# Nanobody recognition of a winged helix-turn-helix regulator

The nanobody in this study covers a largely helical surface on a winged helix-turn-helix transcriptional regulator from Actinomycetes. Aliphatic and aromatic side chains form a nonpolar patch there, bordered by two pairs of opposite charges, one in a loop and one on a helix.

Target sequence: MTNVASEKVFEETAESCGLIRDVLALIGEKWSVIVLDQLRDGPLRFNELRRAAAPVTQRMLSGSLRGLERDGLITRTVYPTVPPKVEYELTEAGRALNSLVYGVAGWADRYLPTVTASRTSYQETR

Starting nanobody: QVQLQESGGGLVQAGGSLRLSCAASGSVHKNDLMGWYRQAPGKQREFVAISTALGTDDAGSVKGRFTISRDNAKNTVYLQMNSLEPEDTAVYYCNVRKLFTSYWGQGTQVTVSA

Folding the sequences together gives this model.
Amino acid sequence: MTNVASEKVFEETAESCGLIRDVLALIGEKWSVIVLDQLRDGPLRFNELRRAAAPVTQRMLSGSLRGLERDGLITRTVYPTVPPKVEYELTEAGRALNSLVYGVAGWADRYLPTVTASRTSYQETR
Amino acid sequence: QVQLQESGGGLVQAGGSLRLSCAASGSVHKNDLMGWYRQAPGKQREFVAISTALGTDDAGSVKGRFTISRDNAKNTVYLQMNSLEPEDTAVYYCNVRKLFTSYWGQGTQVTVSA
Repeated sequence: MTNVASEKVFEETAESCGLIRDVLALIGEKWSVIVLDQLRDGPLRFNELRRAAAPVTQRMLSGSLRGLERDGLITRTVYPTVPPKVEYELTEAGRALNSLVYGVAGWADRYLPTVTASRTSYQETR
Repeated sequence: QVQLQESGGGLVQAGGSLRLSCAASGSVHKNDLMGWYRQAPGKQREFVAISTALGTDDAGSVKGRFTISRDNAKNTVYLQMNSLEPEDTAVYYCNVRKLFTSYWGQGTQVTVSA
């Protein structure tokens, strides 16, 4: 009864806390964040992404795309043409995450002078 | 590839109001950040206000006096400046911020006389 409800809420909270850690790791991966951003205006094919994200290597881009697809942040669609056409597109979760990353960029812009001053002071007192 | 044009600056008496506008052209997305910064002579450029898809924020020194707003259909950001003080005298710069790149306008002068 109340124990069952409390256990379910606890389990869901723990899973959400684990996801936060995964999200923080993801936004620290430069190419994953860039790929999300490049897809903001609609689906792109691999070579379009590679050109837009230059100088990313093919290996690095492929790795980022696989990770994003695994986490449900993009979809990969294969059209049965000759030759096959493959497109990548943001999911709803991917679009939401891209917006969150722009919040981080805003924080960076607002607090750059503070962080810079603090870093200088830290080095001078050591 | 974003170009920015500020307008609306000028000379105003203390206590007066001005409204700055900044039109952006080129590849601007609704999620790109748009904002205002200012630089007084001999000082570093400082943050004034920012508009995001999720809301707005402003510096404590202008809180309650300045209001940022944004028209995504026109890719234009505005800064309504009320209760102006001589300390607000500066060149005001418009900014469009993408994740790893920023674009700046050439600035518009605001001068507040005592």

Both chains are numbered sequentially, without an antibody numbering scheme. All structures and binding changes described here come from computation, not measurement.

At the outset, the binder's CDR3 places L99 against target D37, V101 and Y102, and F100 against target I34. In CDR1, H29 and D32 engage R40 of the target loop. Binder R97 and D57 form salt bridges with target D109 and R110, respectively. Each variant is made from, and compared with, the working design, meaning the best nanobody so far.

## 1. H29R

The H29R variant is predicted to have impaired binding. In CDR1, histidine rests against target R40. Arginine keeps that contact and adds a salt bridge to target D41, but it brings positive charge close to R40, whose salt bridge with binder D32 disappears. These costs probably outweigh the new ion pair.

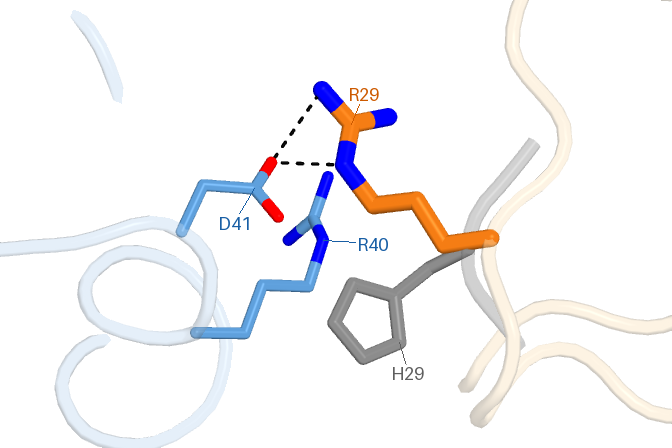
H29R is shown with the old side chain in gray, the new one in orange, and target R40 and D41 in blue. Here and below, any dashes link polar atoms that lie close in one sampled model; a bond that most other predictions lack is treated as absent in the text.

## 2. D57E, R97K and L99R

For the variant combining D57E, R97K and L99R, the computed strength of binding shrinks sharply. The substitutions alter two salt-bridging residues, in CDR2 and CDR3, and put a charge where leucine meets target V101 and Y102. No reliable binding geometry emerges. Burying arginine is a plausible cause, but the three effects cannot be separated.

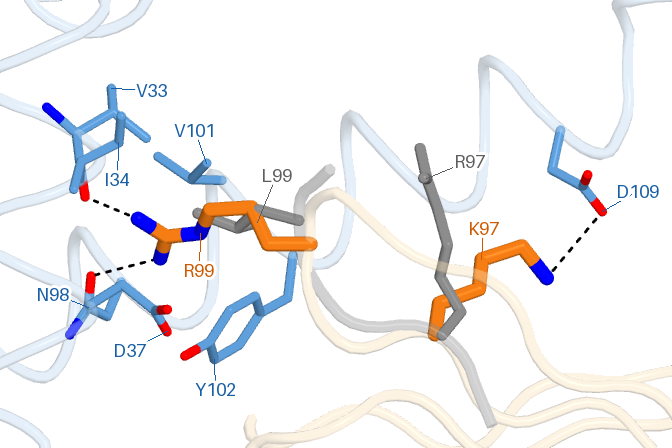
L99R and R97K are shown with target residues including D37, V101, Y102 and D109.

## 3. K98R

Under K98R, predicted binding to the target is essentially unaffected. Lysine and arginine at this CDR3 position both hold a positive charge near target R40, so any repulsion presumably remains. The starting nanobody stays the working design.

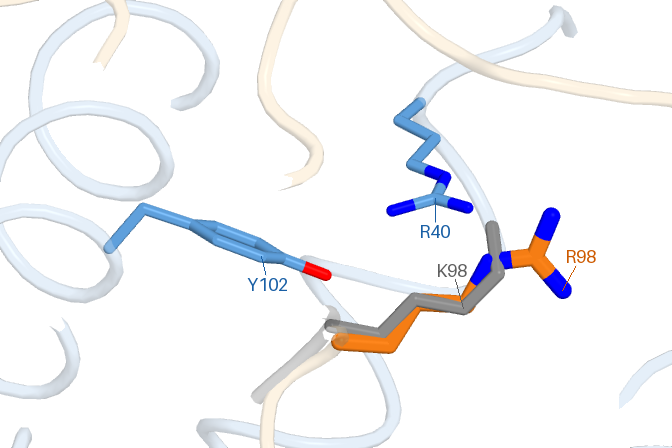
K98R is shown beside target R40 and Y102.

## 4. H29Q

In modelled binding, the H29Q variant is impaired. Glutamine gives up histidine's contact with target R40 and instead lies against target D41, forming a hydrogen bond. The exchange suggests that packing on R40 is worth more here than a polar link to its neighbor.

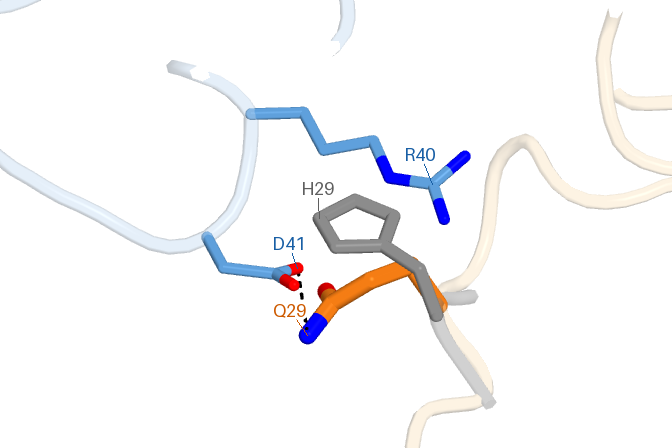
H29Q is shown beside target R40 and D41.

## 5. L99S

For the L99S variant, the expected strength of binding falls steeply. Leucine contacts target D37, V101 and Y102, with a backbone hydrogen bond to the last. With serine, the nanobody cannot be placed with confidence. A small hydroxyl-bearing side chain probably leaves too much of this nonpolar patch uncovered.

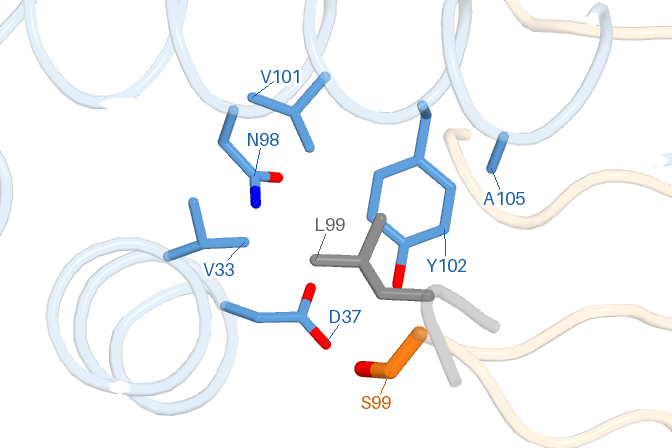
L99S is laid onto the earlier design's pose, among target residues including D37, V101 and Y102.

## 6. S102R

Under S102R, binding to the target is predicted to be better. The CDR3 serine has no stable partner, whereas arginine reaches target D109 and forms a salt bridge. Binder N31 also gains contact with target Y102. Length and positive charge appear to suit this acidic site, already engaged by binder R97. S102R enters the working design.

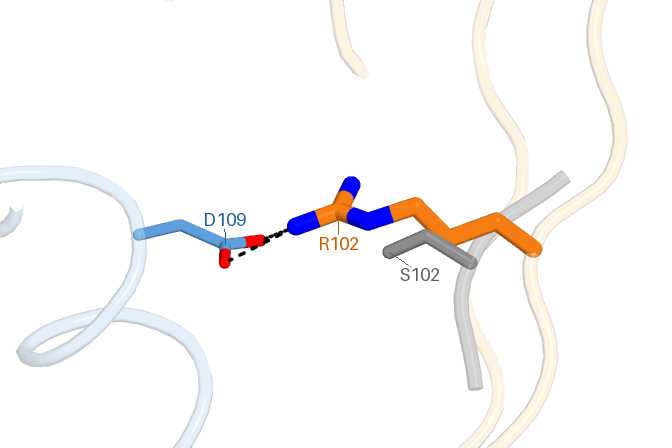
S102R is shown with target D109.

## 7. L33I, D57S and L99F

The variant carrying L33I, D57S and L99F is impaired in computed binding. In CDR1, isoleucine preserves the contacts with target Y102 and A105. Phenylalanine retains target V101 and Y102 while trading D37 for V33 and A105, and serine forfeits the salt bridge to target R110. Elsewhere, binder I50 meets target G106 and binder L54 leaves target L100. The missing ion pair or the bulkier ring could be responsible, but neither is isolated.

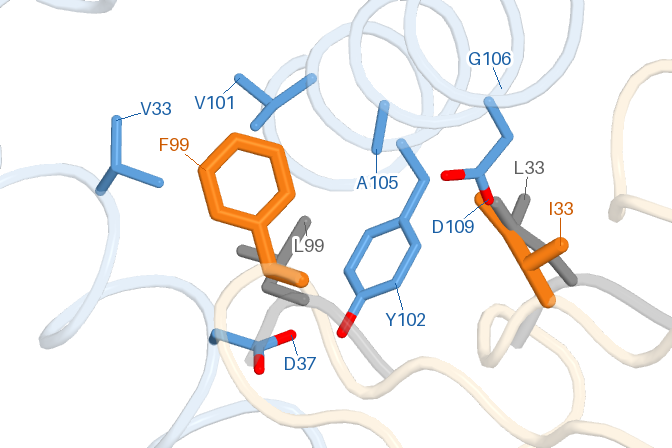
L99F and L33I are shown with target residues including V33, V101, Y102 and A105.

## 8. N31D, D32N and K98G

With N31D, D32N and K98G together, the predicted strength of binding shrinks. Binder residue 31 keeps its hydrogen bond to target S99 but loses the one to N98. D32N removes the salt bridge to target R40, and binder L99 loses its backbone hydrogen bond to target Y102. Glycine does remove a positive charge near R40, but any relief seems too small to compensate.

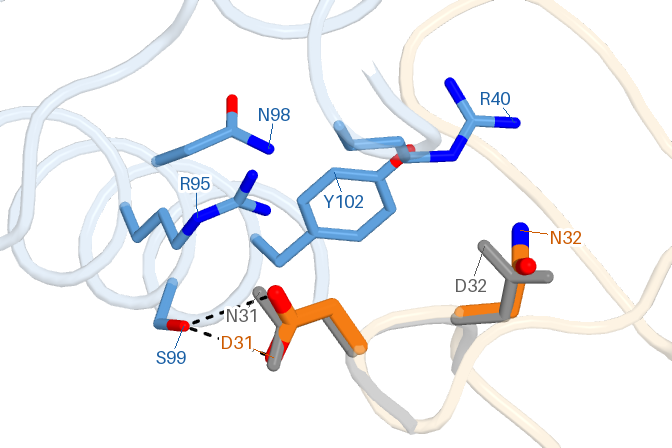
N31D and D32N are shown with target residues including R40, N98, S99 and Y102.

## 9. L99T

Under L99T, modelled binding is far worse. As with serine, no dependable arrangement of the complex is found. Threonine is short, polar and branched close to the backbone, so it probably cannot reproduce leucine's fit against target V101 and Y102.

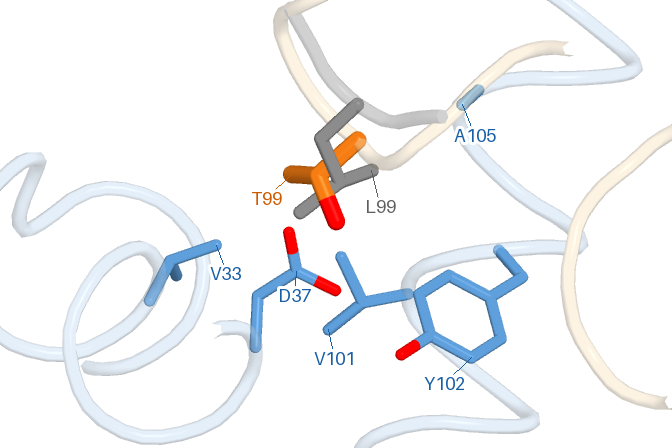
L99T is shown with target residues including D37, V101 and Y102.

## 10. N31L

The N31L variant has improved predicted binding. Asparagine in CDR1 forms hydrogen bonds to target N98 and S99. Leucine loses these but extends the packing from target S99 and Y102 to R40 and N98. Binder H29 gains a hydrogen bond to the R40 backbone, while binder D57 loses its salt bridge. Broader packing may be worth more than hydrogen bonds that compete with water. N31L is carried forward.

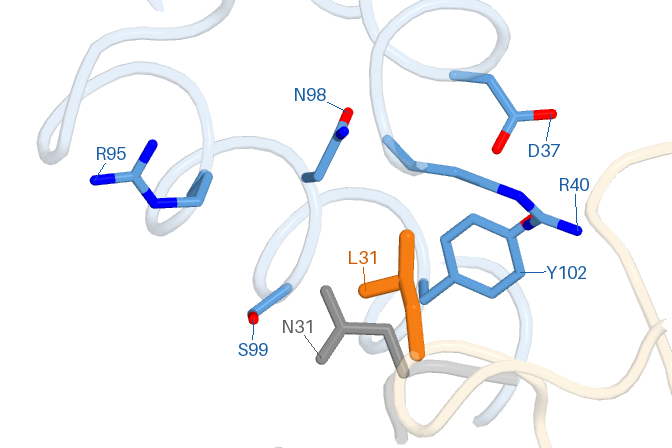
N31L is shown with target residues including R40, N98, S99 and Y102.

## 11. L54Y

For the L54Y variant, the computed strength of binding declines. The CDR2 leucine lies against target S99 and L100. Tyrosine adds hydrogen bonds to their backbones and reaches target G103, while binder I50 meets target D109 and the D57 salt bridge returns. However, binder L31 parts from target R40 and N98, and binder H29 loses its hydrogen bond. Accommodating the ring appears to come at the expense of CDR1.

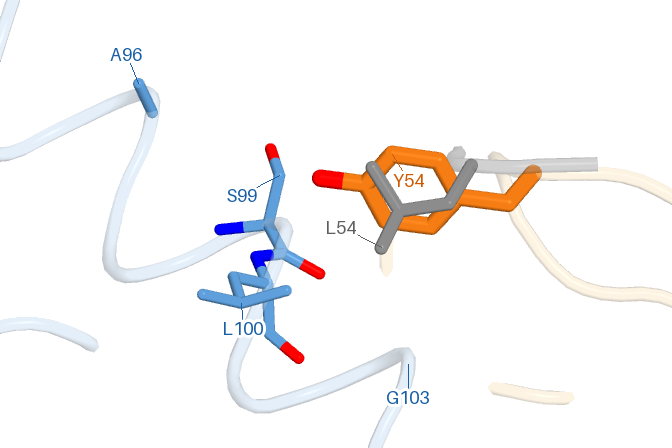
L54Y is shown with target A96, S99, L100 and G103.

## 12. H29N

Under H29N, expected binding is about the same. Asparagine exchanges the hydrogen bond to the target R40 backbone for one to D41 but, unlike glutamine, stays against R40. Binder I50 gains contact with target D109, and binder D57 regains its salt bridge. The changes seem to balance, and the working design keeps histidine.

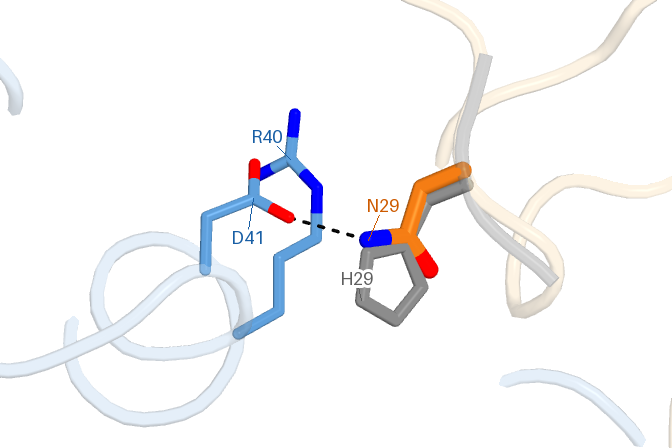
H29N is shown beside target R40 and D41.

## 13. L31I

In predicted binding, the L31I variant is practically unchanged. Isoleucine covers target N98, S99 and Y102 but misses R40, while the salt bridge from binder D57 reappears. Either hydrophobic isomer seems to serve, and leucine is retained.

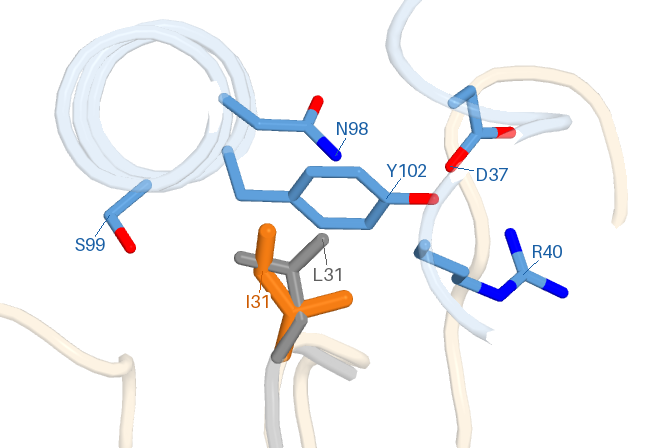
L31I is shown with target residues including R40, N98, S99 and Y102.

## 14. K30S, L33N and K98R

For the variant with K30S, L33N and K98R, the modelled strength of binding grows. At binder position 33, asparagine gives up target A105 but stays against Y102 and forms a hydrogen bond to its backbone. Neither residue at position 30 makes a lasting contact, binder R98 remains near the like charge of target R40, and binder D57 recovers its salt bridge. The new hydrogen bond is a possible explanation, but no variant isolates it. All three substitutions join the working design.

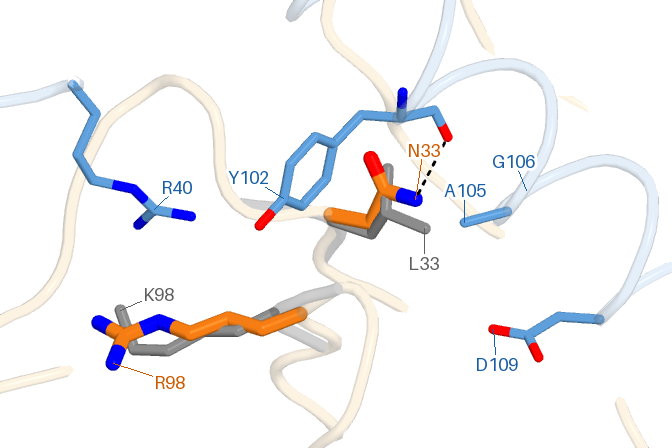
L33N and K98R are shown with target residues including R40, Y102 and A105.

## 15. A53S

Under A53S, computed binding is worse. The CDR2 alanine sits against target S99, and serine replaces that packing with a hydrogen bond to the S99 backbone. The bond may not repay the cost of stripping water from the hydroxyl. Alanine stays.

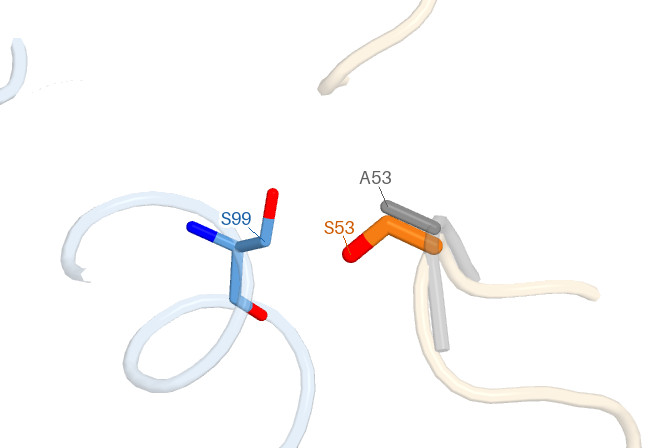
A53S is shown beside target S99.

## 16. L31V, N33G and L99F

The variant combining L31V, N33G and L99F is predicted to be severely impaired in binding. All three original residues touch target Y102, and their replacement leaves no trustworthy model of the complex. Shrinking two CDR1 side chains while enlarging one in CDR3 may disrupt the fit around that tyrosine, though the share of each is unknown. None is kept.

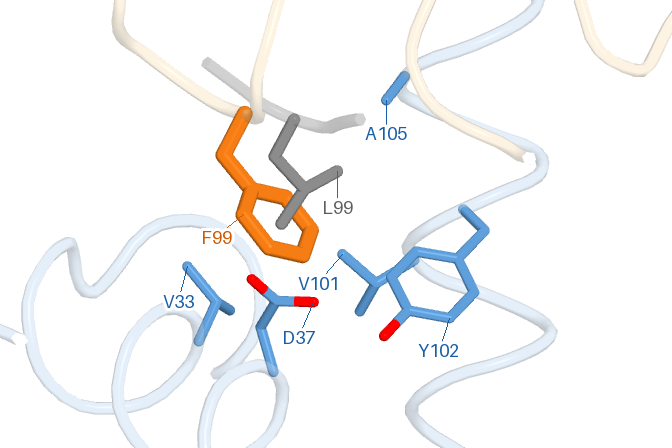
L99F is shown with target V33, D37, V101, Y102 and A105.

## The resulting design

Variant 14 is the best overall. It carries K30S, N31L, L33N, K98R and S102R, has a confidently modelled interface, and is predicted to bind far better than the starting nanobody.

Final sequence: QVQLQESGGGLVQAGGSLRLSCAASGSVHSLDNMGWYRQAPGKQREFVAISTALGTDDAGSVKGRFTISRDNAKNTVYLQMNSLEPEDTAVYYCNVRRLFTRYWGQGTQVTVSA

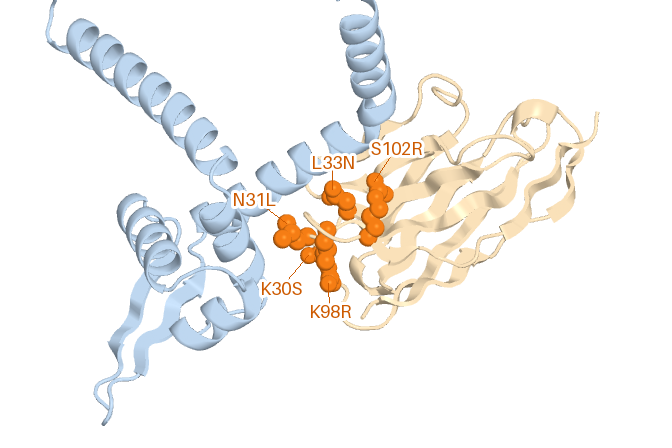
The whole final complex shows the target in pale blue and the binder in pale orange, with side chains that differ from the start as orange spheres.

## What the target asks of a binder

The predictions favor close packing around target Y102. Binder position 99 is best served by leucine among the residues tried, and position 31 by leucine or isoleucine. Binder N33 adds a hydrogen bond to the tyrosine's backbone, although its benefit is seen only in combination.

At the charged borders, the predictions favor arginine at binder position 102, joining R97 at target D109. The best design also keeps binder D32 and D57 opposite target R40 and R110, though neither is tested alone. Position 29 suits histidine or asparagine, both of which rest on target R40.

The choice to avoid above all is a small polar residue at binder position 99. Arginine or glutamine at 29, serine at 53 and tyrosine at 54 are also disfavored. Each of these four adds a hydrogen bond or salt bridge yet weakens predicted binding, which suggests that a new polar contact must be weighed against the contacts it displaces.